# Mutating a minibinder against a sensor histidine kinase

The target is a sensor histidine kinase from Streptosporangiaceae, possibly just one domain of it. The binding site spans a face of β-strands with neighboring loops and helical residues.

Target sequence: LAPQPCLARLDDLVDQMRAAGLDVRLNVEGEPVPLPAGLDLSAYRIVQEALANTLRHAGPTGVGVTIAYRPRVLSLEILDQGPRVGRTGHGGGAGHGLIGMRERVALFQGRLSTGPLPGGGYGVRVTLPLAARVRPGEVVT

Starting 90-residue minibinder: ELEYDLKVALEDLQFAIGMFGASMMYYAEEFEKIRKKAEEGDKDAKKEAEDLAKDQEDKIKEQKRSFEDILKAIEEILEEMAEEAAAEGQ

Folding the sequences together gives this model.
Amino acid sequence: LAPQPCLARLDDLVDQMRAAGLDVRLNVEGEPVPLPAGLDLSAYRIVQEALANTLRHAGPTGVGVTIAYRPRVLSLEILDQGPRVGRTGHGGGAGHGLIGMRERVALFQGRLSTGPLPGGGYGVRVTLPLAARVRPGEVVT
Amino acid sequence: ELEYDLKVALEDLQFAIGMFGASMMYYAEEFEKIRKKAEEGDKDAKKEAEDLAKDQEDKIKEQKRSFEDILKAIEEILEEMAEEAAAEGQ
């Protein structure tokens, strides 16, 4: 297997999570572009951790994963439907999974929002700047 | 372009605001459940409320950090837009 595209291995991750009981729907928006390997790996790990959190805290449920290639950022959304009744917490998983996820996002000066959703369920939204952008008069190494 | 970067950051902000509101409603509902347990004489209700308040406090700290990161991104994008406008006037 090619080591380069970690996000290209999302199908394998989705299959694993489906076998564990999650009804995962993967959506890719925009034109996929090659990503720096570190950012690609971190994006994969963020999705992995978010899906693991859904399984841990909501159990079998529906979860949508969206990877959006935008002009200057990569956006990730992992939105679950939550347990149907009686559970919408951010239990013990928030202490360990969230810290690691925030550290990954901070590494790329990204933005992370997590929390319950207005319509129900729990969401993870991440925005990662694409480091390859060049401003006028600036040289990027 | 920077205008699109700003749009994305504002969308991030809107998303975070929705999550904050949903979080506040969640805790209000959970505290109401605990209040009813206390009225029924449940001896564990006080500890449940203390645990939930601690959980809410931790969540608020997390959400504050998310807002701070988003607002910083917006501020930086606006500064870049001002710099680009000045450079284009050269």
């Amino acid at each position: 297997l090619a080591p380069q595209p970690c996000l290209a291995r999302l199908d394998d991750l989705v299959d694993q999570m489906r076998a564990a009981g999650l009804d995962v729907r993967l959506n890719v928006e925009g034109e996929p572009v090659p990503l720096p390997a570190g950012l690609d790996l971190s994006a994969y790990r963020i999705v992995q951790e978010a899906l693991a959190n859904t399984l841990r805290h909501a159990g079998p449920t529906g979860v949508g994963v969206t990877i959006a290639y935008r002009p200057r950022v990569l956006s990730l959304e992992i939105l679950d439907q939550g347990p149907r009744v009686g559970r919408t917490g951010h239990g013990g998983g928030a202490g360990h999974g969230l810290i690691g996820m925030r550290e990954r996002v901070a590494l790329f000066q990204g933005r992370l929002s997590t929390g319950p959703l207005p319509g129900g369920g729990y969401g993870v939204r991440v925005t990662l700047p694409l480091a390859a952008r060049v401003r006028p008069g600036e040289v990027v190494t | 372009e920077l205008e699109y970067d700003l749009k994305v950051a504002l969308e991030d902000l809107q998303f975070a605001i929705g999550m904050f509101g949903a979080s506040m409603m969640y805790y209000a509902e959970e505290f109401e459940k605990i209040r009813k347990k206390a009225e029924e004489g449940d001896k564990d209700a006080k500890k449940e409320a203390e645990d939930l308040a601690k959980d809410q406090e931790d969540k608020i700290k997390e959400q504050k950090r998310s807002f701070e990161d988003i607002l910083k991104a917006i501020e930086e994008i606006l500064e870049e837009m001002a710099e680009e406008a000045a450079a284009e006037g050269q």

All structures and binding effects here were predicted computationally, not measured in experiments. Each variant was made from the working design, meaning the best one up to that point, and every mutation was in the binder.

## A22M

With A22M, predicted binding was much weaker. In helix 1, A22 had rested against the target's P116, L117 and P118, but the variant could not be placed reliably. Methionine may have been too bulky in this particular background.

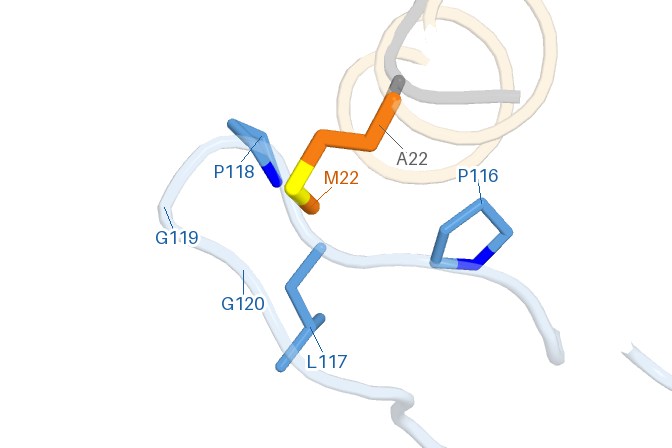
A22M overlaid on the earlier pose near target P116–G120, with the old side chain gray, the new one orange and the target blue. Only one of the repeated predictions is pictured each time, with dashes for its possible hydrogen bonds; the text counts only contacts that most of the models share.

## D5N and G18A

Together, D5N and G18A were computed to be highly unfavorable, and no dependable binding mode emerged. In helix 1, D5 had formed a salt bridge with target R72, while G18 had grazed target P118. Either the lost charge or the added methyl group could have been responsible.

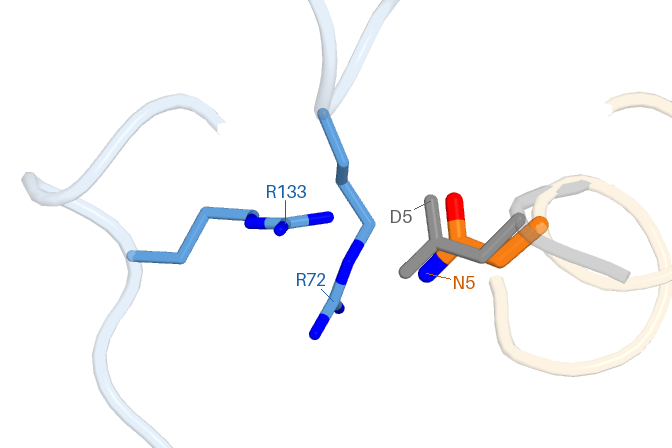
D5N overlaid on the earlier pose near target R72 and R133.

## L2Y, D5M and M19I

The L2Y, D5M and M19I variant was expected to be a much weaker binder. It docked differently: Y2 and M5 met target L1, and position 19 left target S113–G115 and G123 for target M17, A52 and L55. These new hydrophobic contacts on helix 1 apparently could not replace the original site.

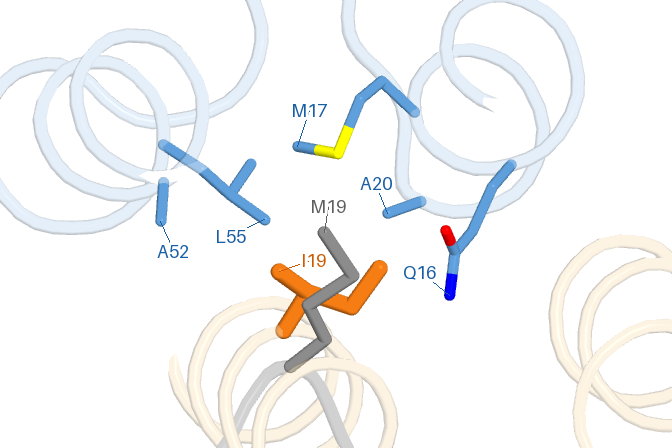
M19I near target M17, A52 and L55, with the old binder overlaid on the new pose.

## Y27H and D55Q

Y27H with D55Q was predicted to be strongly deleterious, leaving the binder's placement uncertain. Y27 had made no consistent target contact, and helix 2's D55 had only brushed target H90, so the contacts did not explain this result.

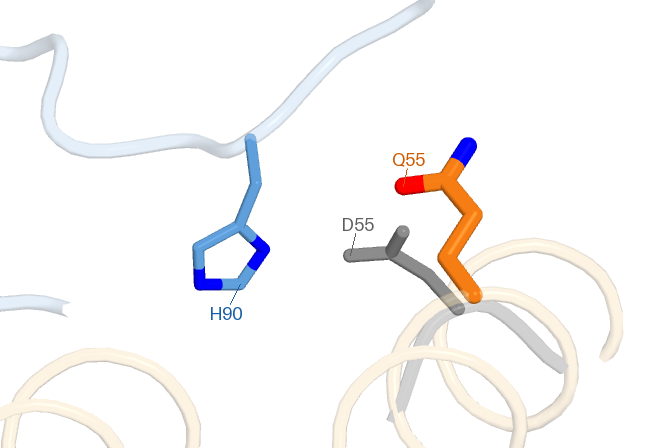
D55Q overlaid on the earlier pose near target H90.

## E1D, F15W and A22M

The variant carrying E1D, F15W and A22M was predicted to bind more tightly and became the working design. Like the residues they replaced, W15 lay against target L79, L117 and R125, and M22 against target P116–P118. The terminal D1 gained a glancing contact with target R72.

Tryptophan's larger ring may have covered the strand surface better, but no variant isolated it. Since A22M had fared badly alone, its effect seemed to depend on its companions.

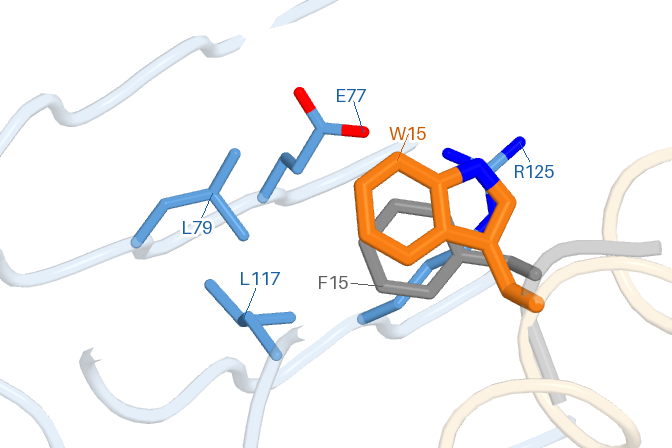
F15W with target E77, L79, L117 and R125.

## V8A and Y26H

Predicted binding was weaker after V8A and Y26H. On helix 1, V8 had leaned on target R70 and Y26 on target G91, whereas their smaller replacements made only faint contacts. Reduced packing was a plausible cause, along with a lost hydrogen bond from binder K59 to target Y122.

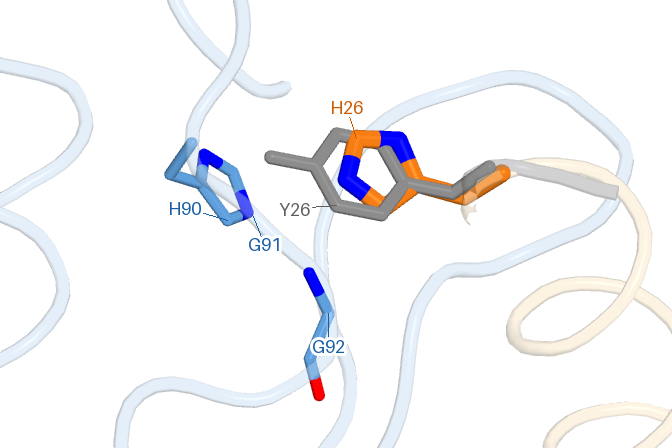
Y26H with target H90, G91 and G92.

## E11R, K59S and E62I

Combining E11R, K59S and E62I was computed to be very unfavorable. The binder shifted, losing the salt bridges from E11 to target R125 and from E62 to target R102, plus K59's hydrogen bonds to target T114 and Y122. Stripping polar partners from both helices probably hurt, as might setting one arginine beside another.

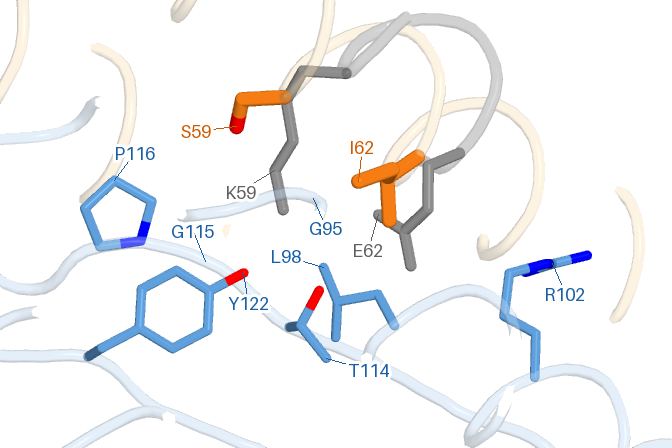
E62I and K59S with target R102, T114, P116 and Y122.

## V8N, M22V and D55H

With V8N, M22V and D55H, the design was predicted to bind far more weakly, and its docking was unresolved. V8 had contacted target R70, M22 target P116–P118, and D55, marginally, target G92 and G93. Asparagine and β-branched valine both suit helices poorly, which may have compounded any lost packing.

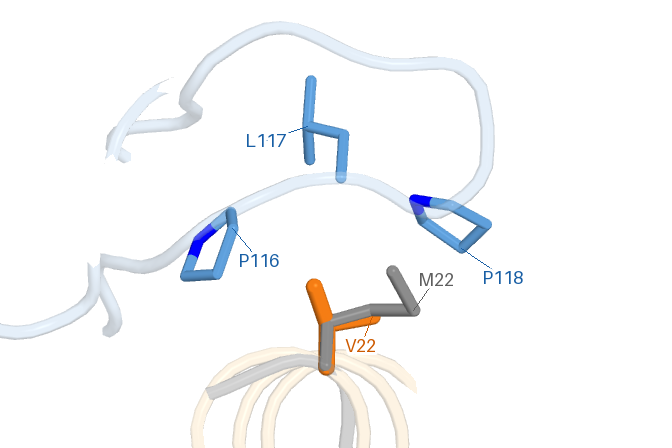
M22V overlaid on the earlier pose near target P116–P118.

## M19L, S23Y and Y27L

M19L, S23Y and Y27L were predicted to be neutral together and were not kept. In a shifted pose, L19 met target G115 and L117, Y23 met target P116 and L117, and position 27 still lacked a steady partner. Binder W15 gained a hydrogen bond to target E77 while binder E11 lost its bridge to target R125, suggesting an even trade.

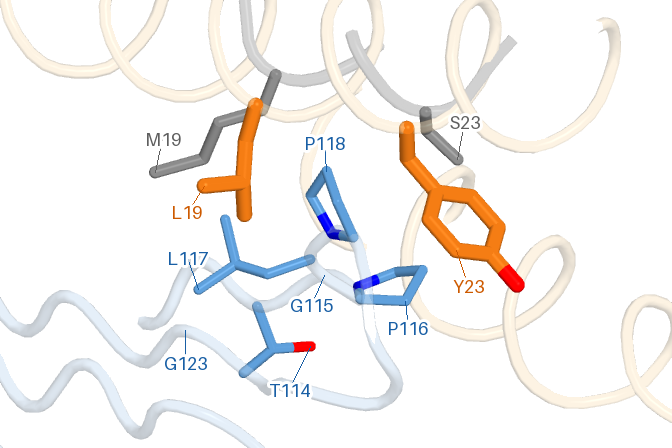
M19L and S23Y near target T114–P118, with the old binder overlaid on the new pose.

## A9N, D12E and K59R

A9N, D12E and K59R made predicted binding much weaker, with no trustworthy complex. A9 had only skimmed target R111, but D12 had bridged target R111 and R125 and hydrogen-bonded to target T127, while K59 had bonded to target T114 and Y122. Both charges were preserved, so side-chain length and shape may have mattered.

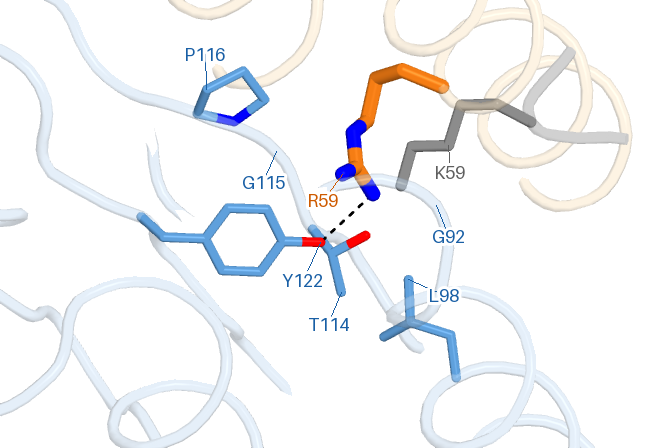
K59R with target T114, P116 and Y122.

## Y4R, D69P and E80Y

The set Y4R, D69P and E80Y was predicted to be severely deleterious, and the variant could not be docked convincingly. Y4 had hydrogen-bonded to target R70, D69 had paired with target R102, and E80 had lacked a regular partner. Charge repulsion at position 4 and a proline disrupting helix 2 were both plausible causes.

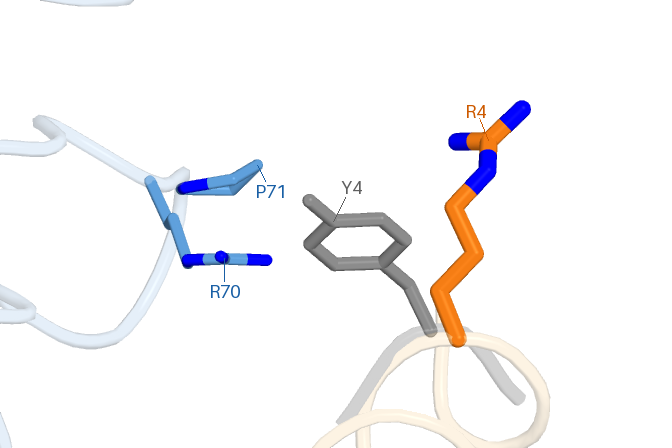
Y4R overlaid on the earlier pose near target R70 and P71.

## M19D and D55E

A far weaker binder was expected from M19D and D55E, and no clear pose was found. M19 had nestled against target S113–G115 and G123, whereas D55 had hardly reached target G92 and G93. The cost of burying a carboxylate at position 19 was a possible explanation, though the two mutations were not tested separately.

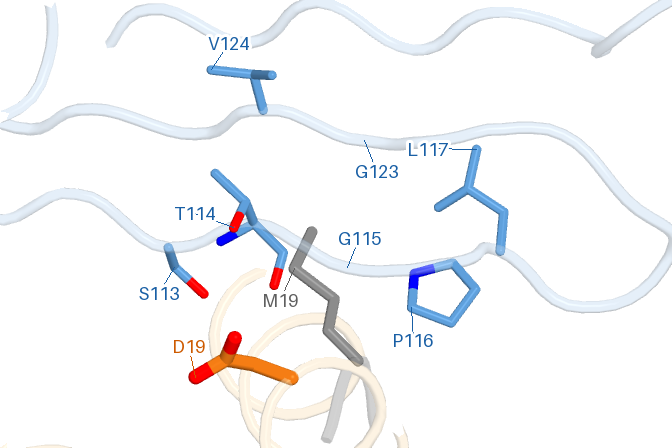
M19D with target S113–L117, G123 and V124.

## A9L and E62Y

A9L paired with E62Y was computed to be strongly unfavorable, and the binder found no settled position. A9 had sat at the edge of target R111, while E62 on helix 2 had held target R102 through a salt bridge and a hydrogen bond. Tyrosine could not supply that negative charge, and leucine may have crowded a spot that suited alanine.

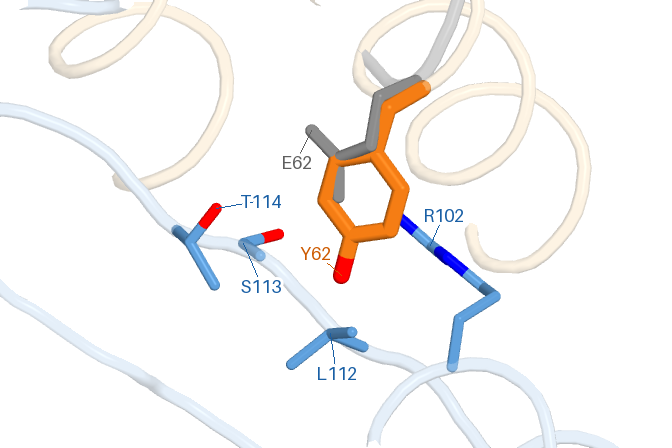
E62Y overlaid on the earlier pose near target R102 and L112–T114.

## Y4E

Y4E alone was predicted to be beneficial and joined the working design. Near the start of helix 1, glutamate replaced tyrosine's hydrogen bond to target R70 with a salt bridge and kept the contact with target P71. Charge complementarity probably explained the gain, consistent with the poor showing of the variant containing Y4R.

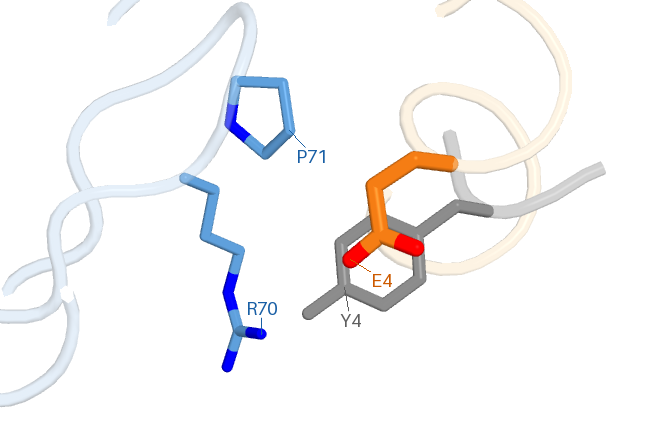
Y4E with target R70 and P71.

## E11R, D12G and S23D

After E11R, D12G and S23D, predicted binding was far weaker, and the complex was poorly defined. Binder E11 and D12 had both paired with target R125, D12 had also engaged target R111 and T127, and S23 had rested on target P116. Removing two acids opposite these arginines was probably costly. Glycine may also have loosened helix 1, and aspartate may have been a poor neighbor for the nonpolar proline ring.

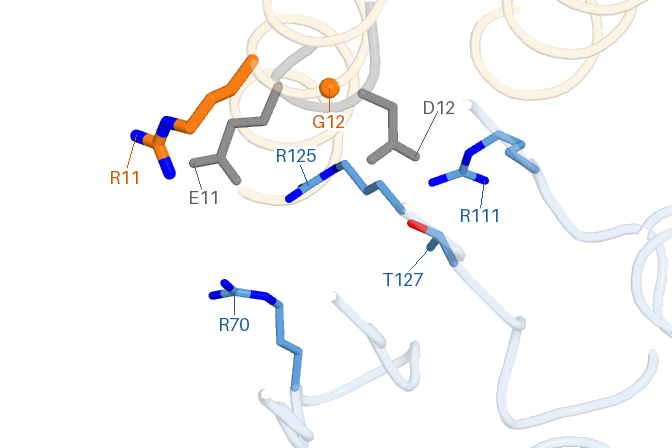
E11R and D12G overlaid on the earlier pose near target R70, R111, R125 and T127.

## D69E

D69E was predicted to be neutral, so the working design kept its aspartate. On helix 2, D69 had by then made only light contact with target R102, G110 and R111. The longer glutamate formed a salt bridge with target R102, lay against target R111 and hydrogen-bonded to the backbone of target L112. The cost of desolvating and ordering a flexible side chain may have canceled these gains.

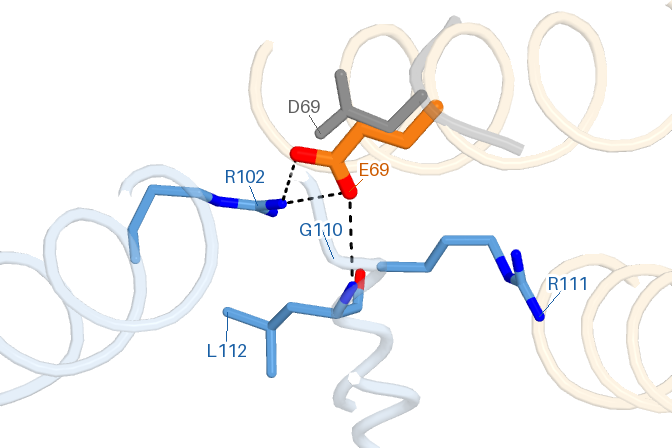
D69E with target R102, G110, R111 and L112.

## K59Q and S66A

The K59Q and S66A variant was expected to be a stronger binder and became the working design. On helix 2, Q59 kept lysine's hydrogen bond to the backbone of target T114 but lost the one to its side chain. It also bonded to the backbone of target G93 and lay against target P116. A66 gave up serine's hydrogen bonds to target R102 and L112 and settled against target S113. Elsewhere, binder W15 gained a hydrogen bond to target E77, and binder E11 lost its bridge to target R125.

A neutral amide that both donates and accepts hydrogen bonds may have suited the exposed backbone, and alanine may have stabilized the helix. Neither mutation was tested alone.

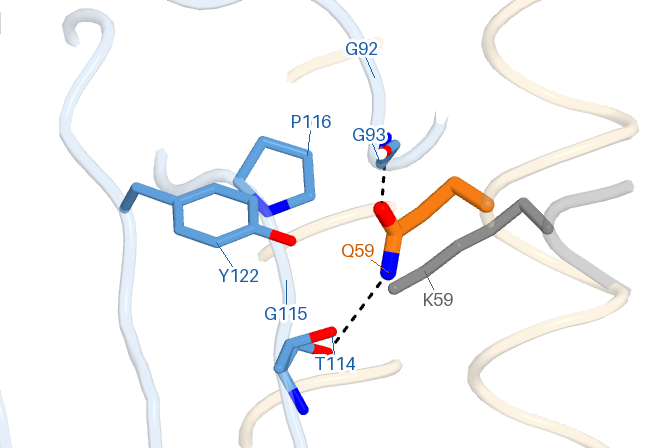
K59Q with target G93, T114, P116 and Y122.

## S23H and E80D

With S23H and E80D, the binder was predicted to bind much more weakly. S23 had fitted against target P116 and hydrogen-bonded to its backbone, but H23 scarcely reached it. Binder Q59 and Q63 also lost their bonds to the backbone of target T114. Far along helix 2, D80 kept E80's salt bridge with target R133 and added contacts with target R135 and P136. Those peripheral gains apparently could not offset the losses at the center.

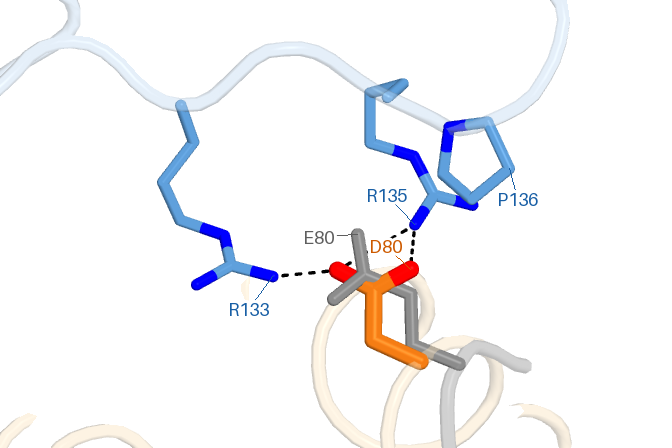
E80D with target R133, R135 and P136.

## The final design

The best design was the K59Q and S66A variant, which also carried E1D, Y4E, F15W and A22M. It was predicted to bind far more tightly than the starting design, and its interface was modelled with confidence.

Final sequence: DLEEDLKVALEDLQWAIGMFGMSMMYYAEEFEKIRKKAEEGDKDAKKEAEDLAKDQEDQIKEQKRAFEDILKAIEEILEEMAEEAAAEGQ

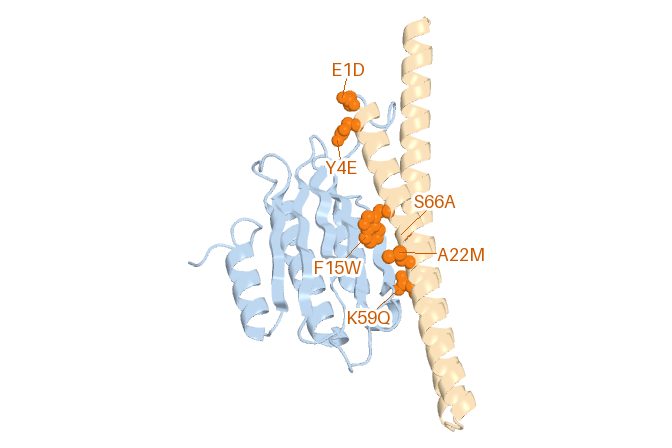
The final complex, with the target pale blue, the binder pale orange and the side chains that differ from the start as orange spheres.

## What this target wants from a binder

The predictions favored acidic side chains opposite the target's arginines. In the final design, binder E4 and E11 paired with target R70, binder D5 with target R72 and R133, and binder D12 with target R111 and R125. On helix 2, binder E62 and E80 met target R102 and R133, respectively. Only the benefit of E4 was isolated by a single mutation.

Over the strands and the target's P116–P118 loop, they favored large, mostly nonpolar binder residues: W15, M19, Y26 and, in this background, M22. Alongside these sat a valine at position 8, small residues at 23 and 66, and glutamines at 59 and 63 that bonded to the target's backbone.

Judging mostly from combined mutations, the predictions argued against positive charge at binder positions 4 and 11, an acid at 19, proline within helix 2, and replacing the acids at 5, 12 or 62. Extra contacts alone did not ensure stronger predicted binding, particularly when the hydrogen bonds to target T114 and P116 were lost.